Stepwise mutation of a minibinder against a DinB-like protein

The starting design was a 64-residue minibinder that laid two helices against a DinB-like domain-containing protein from unclassified Candidatus Rokubacteria. All structures and binding outcomes were computed from models of the interface, not measured.

Target sequence: MAEQDEQQKLQGYLRSQGAKLSAEQVRDRIQEASDEFLGVVQGAPEALVRKAPAAGEWSLAEVLDHVVFTLERITGVIGGLVAGRKPPAPLEIGATSGIAGLPWRDLLTRLSRSQAALSTLLTANHHEPHVDLRVPEGDFGELNWKEYALILRLHYKDHAGQARKTLEAFGPGGSKK

Starting binder: MKYLLFGLTKEEKEAFKKILKRIEEVVREIVKEDGLNEDDFRALLLYFARENRRIFLAIIRRRR

Backbone model:
Amino acid sequence: MAEQDEQQKLQGYLRSQGAKLSAEQVRDRIQEASDEFLGVVQGAPEALVRKAPAAGEWSLAEVLDHVVFTLERITGVIGGLVAGRKPPAPLEIGATSGIAGLPWRDLLTRLSRSQAALSTLLTANHHEPHVDLRVPEGDFGELNWKEYALILRLHYKDHAGQARKTLEAFGPGGSKK
Amino acid sequence: MKYLLFGLTKEEKEAFKKILKRIEEVVREIVKEDGLNEDDFRALLLYFARENRRIFLAIIRRRR
């Protein structure tokens, strides 16, 4: 009962934000969170990016892999929804692309390219086609593509906080770049 | 929320409590930025906690 009430509040939050914001404002909110995440991870010393800070935690490279996976997956879902098509499958929690082993700069470049692709997609669809189309998305309930995109803002903010704590765990002189 | 710690060793509970504290800080920022209320805080906190718990459990299962 209480958990169902919290799920309804989560859906209400996303629906309220989606109704309030234009597609370009949604784009800008996500970009702000992406810039925050990127600002944290760009400064990481490359020697540290593959070290786990504690038991039960990803390394920064694994976090970045997961962020890229989620970004690219949601961008694909939005691409279908703006065209009036349903997504083939729901998002998988904790999934990765398996790219954590790439050079650190290549991971950062892929993130930037994928974020730019999302921004381009949202800009191209500023006239808000098919916002009446809603599809189920787990705990969020039924969402349209603007609401779906706003999940990425939450996702970026979570992982920016995670990345910040990971760097703090490695010592007092945390890296800068 | 108490059941988020179920089945964990003492060390795992302490590690996950640190994750929960970080999540709370992030959610407080979102609530402030978006002008949200305490009900929204609890809903977002539950969402973030459940997502991070799934990741946490997957990692420790791999290492047990």

The binder's first helix ran along target R153 to K165, with salt bridges at both ends. Its second helix stretched from target E3, E6 and K9, past F140, to the target loop carrying G56, E57 and W58. Each step mutated the incumbent, the best binder so far, and only improvements were carried forward.

Step 1. L36Y replaced a loop leucine that rested on target Y13. The predicted association with the target was essentially unaltered. The tyrosine found no lasting partner, but binder D40 came against Y13, perhaps compensating.

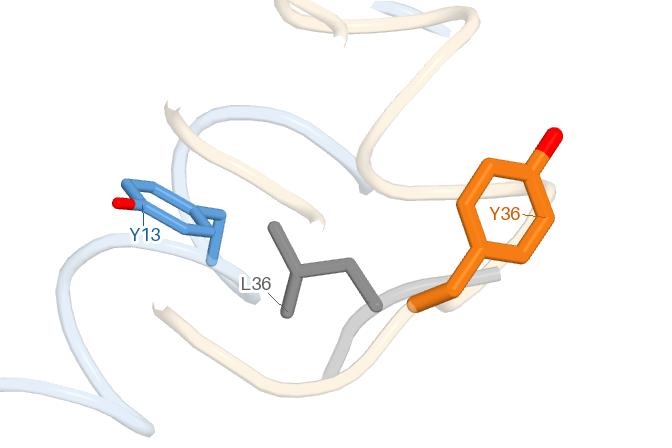
L36Y beside target Y13, with the old side chain gray, the new one orange and the target residue blue. Each close-up shows one of several predicted models, with close polar atoms joined by dashes; the text counts only contacts that most of the models share.

Step 2. E25I, R50M and R54N changed residues that had, respectively, paired with target K165, paired with target E3 and D139, and touched target I93. Together they were expected to weaken binding. I25 had no stable contact, M50 only grazed E3 and N54 stayed on I93. The lost salt bridges may have outweighed new hydrogen bonds from binder E51 to target H66 and H155.

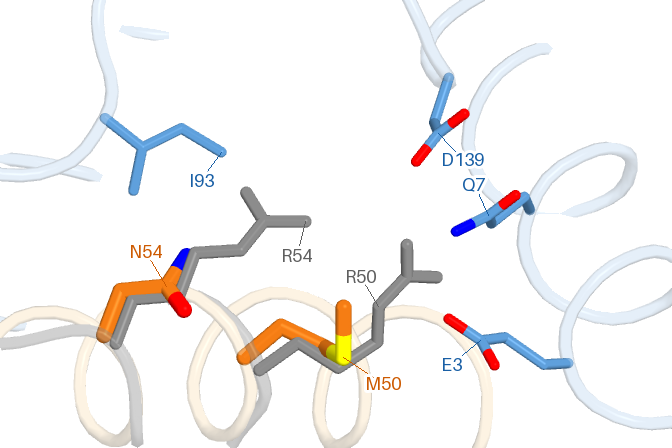
R50M and R54N with target E3, Q7, I93 and D139.

Step 3. A43Q enlarged an alanine nestled among target E6, K9 and L10, with a backbone hydrogen bond to E6. The variant was predicted to bind less tightly than the incumbent. Q43 hydrogen-bonded to the K9 backbone but left E6, and binder R50 lost its salt bridge to target E3. The site probably had little room for a longer side chain.

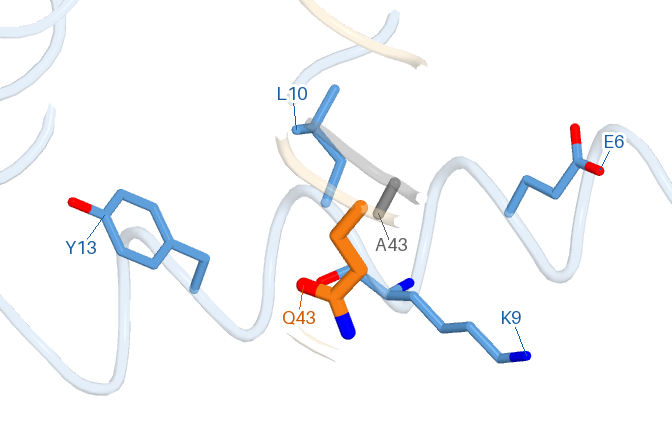
A43Q with target E6, K9, L10 and Y13.

Step 4. R22T removed an arginine that formed a salt bridge and a hydrogen bond with target D158 and lay across target G161, Q162 and K165. Modelled affinity was compromised. Threonine kept the latter contacts but lost D158, and its short, branched side chain presumably offered too little in exchange.

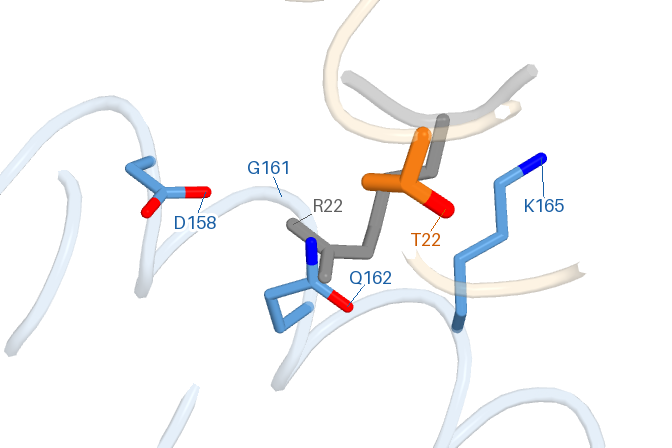
R22T with target D158, G161, Q162 and K165.

Step 5. R22M exchanged the same arginine, the partner of target D158, for methionine. This variant was a stronger predicted binder and became the incumbent. M22 also gave up D158 while covering target G161, Q162 and K165, and binder E25 lost its salt bridge to K165. Since threonine touched the same residues, contacts alone did not explain the difference; a long, flexible, nonpolar chain may have fitted this surface better than either alternative.

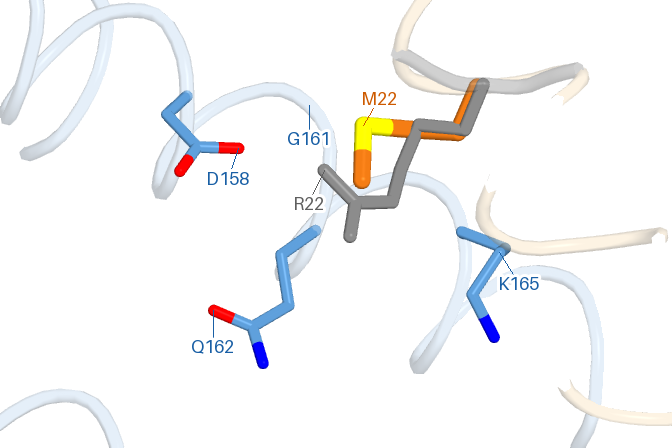
R22M with target D158, G161, Q162 and K165.

Step 6. V26I added a methyl group to a valine lying against target K157. The model expected binding to fall. I26 reached target D158 as well, while binder R42 came near the like-charged target K9. The extra bulk may have shifted how the binder sat.

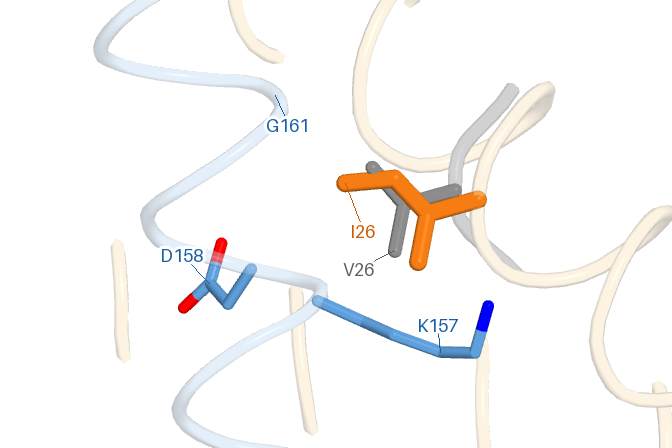
V26I with target K157, D158 and G161.

Step 7. D40Q neutralized an aspartate that only brushed target K9. The computed association stayed about the same. Q40 brushed target Y13 instead, suggesting a peripheral position where neither side chain contributed much.

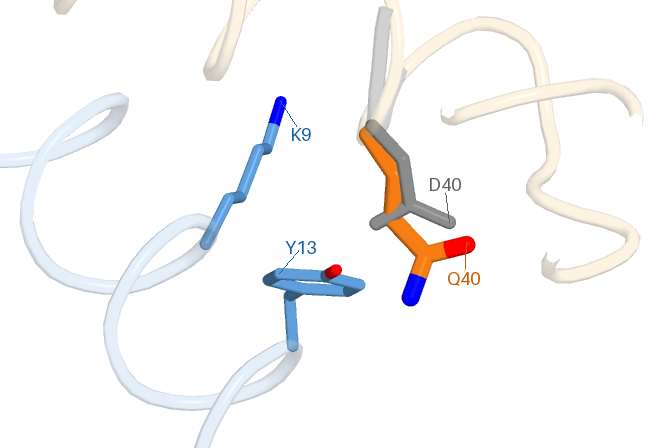
D40Q with target K9 and Y13.

Step 8. R50E reversed the charge of an arginine that leaned on target E3 and formed a salt bridge with it. The mutation was predicted to make binding weaker. E50 now placed one acid beside another, a likely repulsion that a new salt bridge from binder E29 to target K157 apparently could not offset.

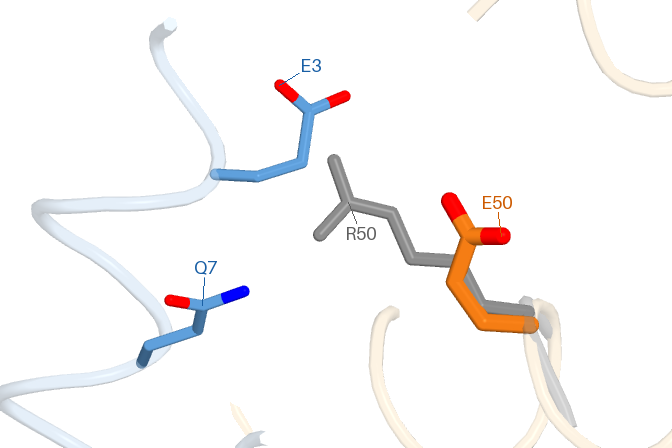
R50E with target E3 and Q7.

Step 9. E29H, A43R and R50D altered a glutamate near target E36, the alanine against target E6 and K9, and the arginine paired with target E3. The variant was expected to bind far less tightly. H29 and D50 had no stable partners, R43 kept only K9, and binder D39 lost its hold on K9. Crowding at 43 and charge reversal at 50 would agree with steps 3 and 8, although their shares could not be separated.

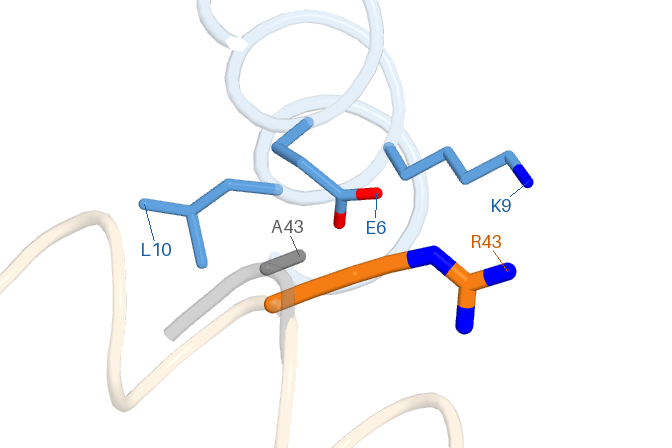
A43R with target E6, K9 and L10.

Step 10. N52H, I59T and I60L changed an asparagine hydrogen-bonded to target D158, an isoleucine spanning target G56 to W58, and another touching G56. Predicted affinity improved, and all three joined R22M in the incumbent. H52 kept the hydrogen bond while pressing against target D158 and Q162, T59 hydrogen-bonded to W58, and L60 extended to target A55, whose backbone gained a hydrogen bond from binder R63. Closer packing and better polar pairing probably helped, but no mutation was tested alone.

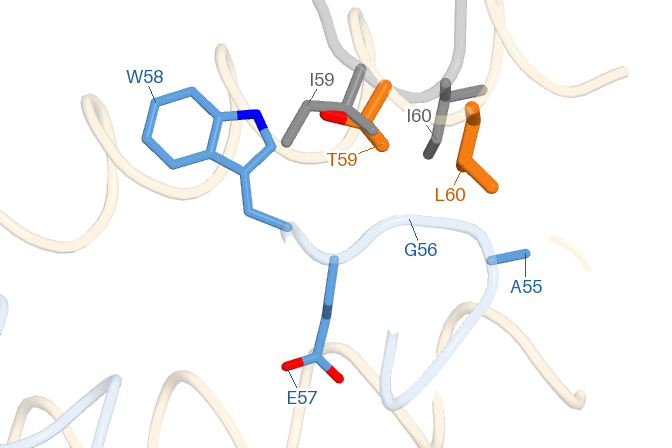
I59T and I60L with target A55, G56, E57 and W58.

Step 11. I55L swapped an isoleucine on target W58 for its isomer. The variant was modelled as an about equally effective binder. Leucine kept the contact, so the tryptophan seemed to accept either hydrophobic shape.

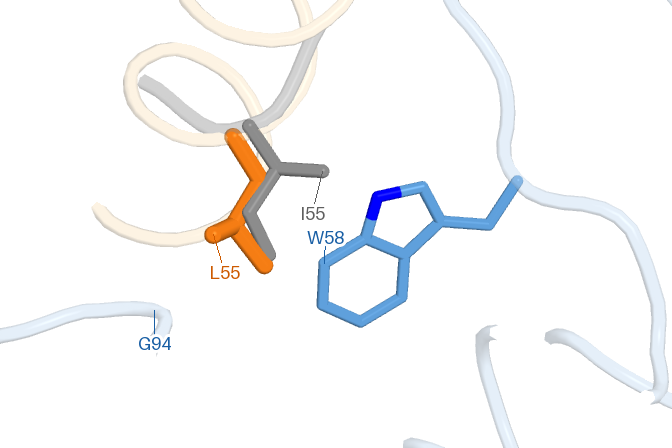
I55L with target W58 and G94.

Step 12. T9E put a charge on a binder loop residue with no persistent target contact. The model expected binding to hold. The glutamate likewise found no partner, presumably lying too far from the interface to matter.

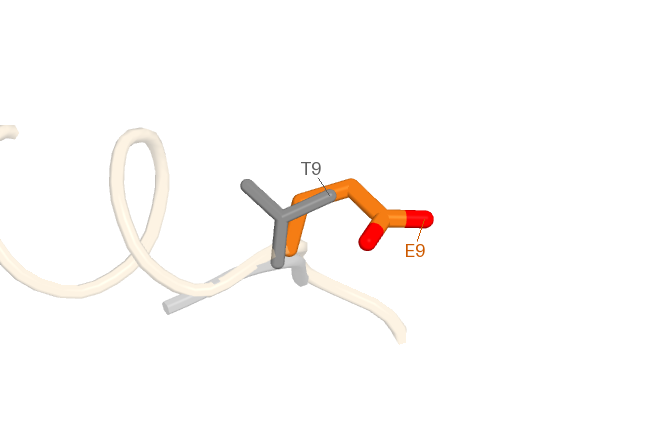
T9E, with no target residue near enough to be drawn.

Step 13. R54E reversed the charge of an arginine resting on target I93. The predicted association was largely unchanged. E54 remained on I93, joined by binder E51, which suggested that this contact depended on side-chain carbons more than on charge.

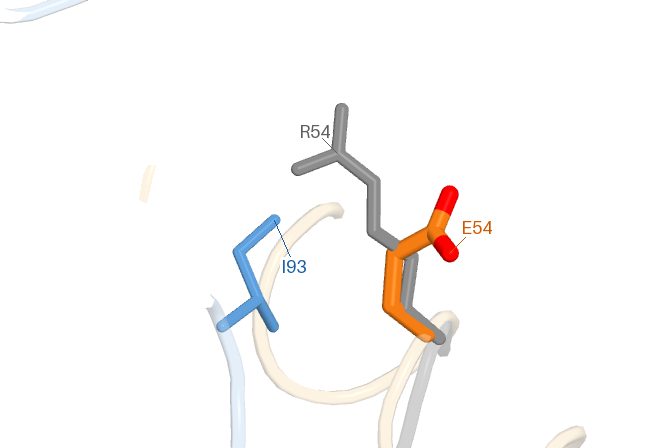
R54E with target I93.

Step 14. R62M replaced an arginine that skimmed target W58. Binding was expected to be about the same. Methionine made no lasting contact, and there had probably been little to lose.

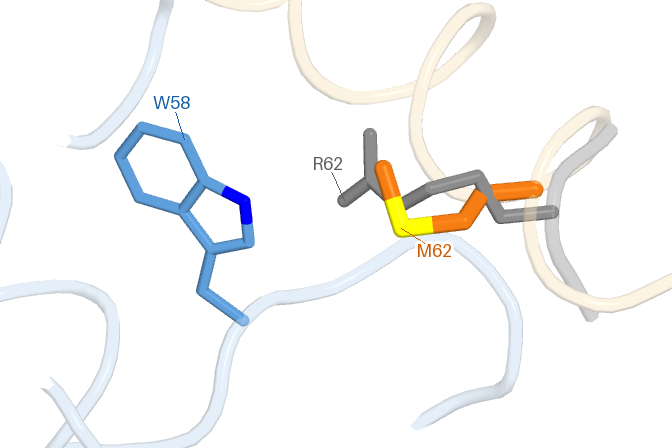
R62M with target W58.

Step 15. F56Y added a hydroxyl to the ring lying over target G56 and E57. The variant was predicted to bind about as well as the incumbent. Tyrosine covered the same residues, implying that the ring supplied the contact and the hydroxyl added little.

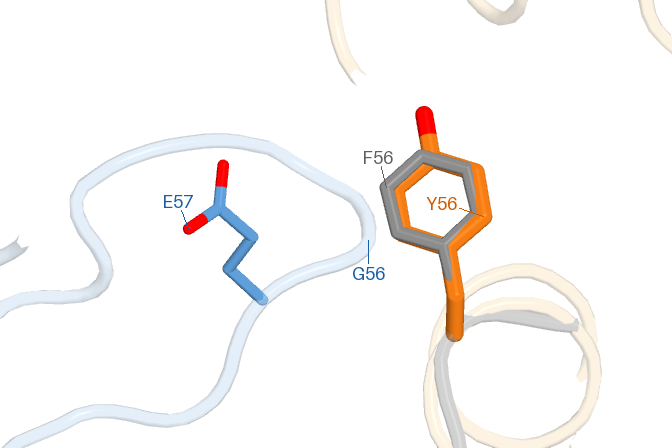
F56Y with target G56 and E57.

Step 16. T9E and V27A changed residues without stable target contacts, while E29R replaced a glutamate paired with target K157 but close to target E36. Computed affinity was roughly conserved. Binder E9 and A27 remained unengaged, and R29 formed a salt bridge with E36 but approached target R164. One mix of attraction and repulsion had apparently replaced another.

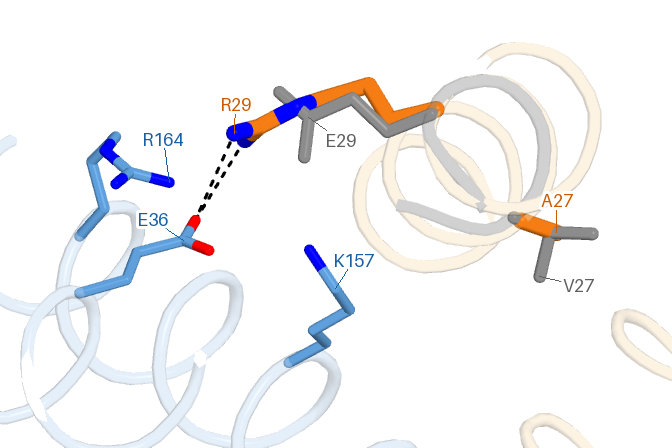
E29R and V27A with target E36, K157 and R164.

The best design was that of step 10, carrying R22M, N52H, I59T and I60L. It was predicted to bind better than the start, with a confidently modelled interface.

Final binder: MKYLLFGLTKEEKEAFKKILKMIEEVVREIVKEDGLNEDDFRALLLYFAREHRRIFLATLRRRR

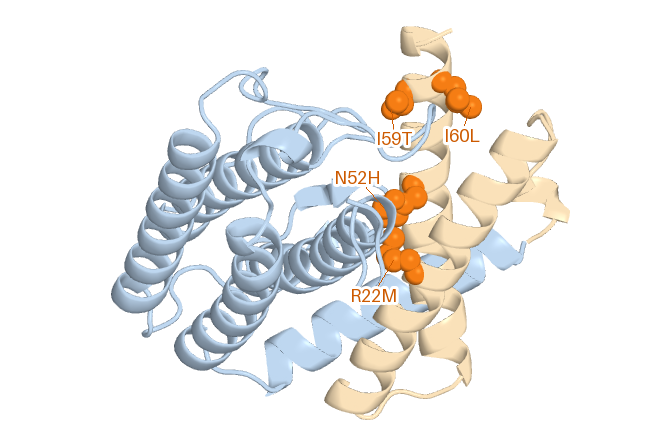
The final complex, with the target pale blue, the binder pale orange and the side chains that differ from the start as orange spheres.

On the binder's first helix, the predictions favored methionine at 22, over target G161, Q162 and K165, and a compact valine at 26. On the second, they favored alanine at 43 and a positive residue at 50, facing target E3. H52, T59 and L60 were favored as a set, combining hydrogen bonds with packing at target D158 and along target A55 to W58. Binder I30, L44, Y47 and F48 supplied hydrophobic contacts around target L154, L10 and F140, while binder E33 and D34 met the target's basic R29, R153 and K157, though none of these positions was varied.

The substitutions tried at binder 9, 27, 36, 40, 55, 56 and 62 were tolerated without gain, as were R54E and, in combination, E29R. The predictions argued against a short polar residue at 22, extra bulk at 26 or 43, and an acid at 50.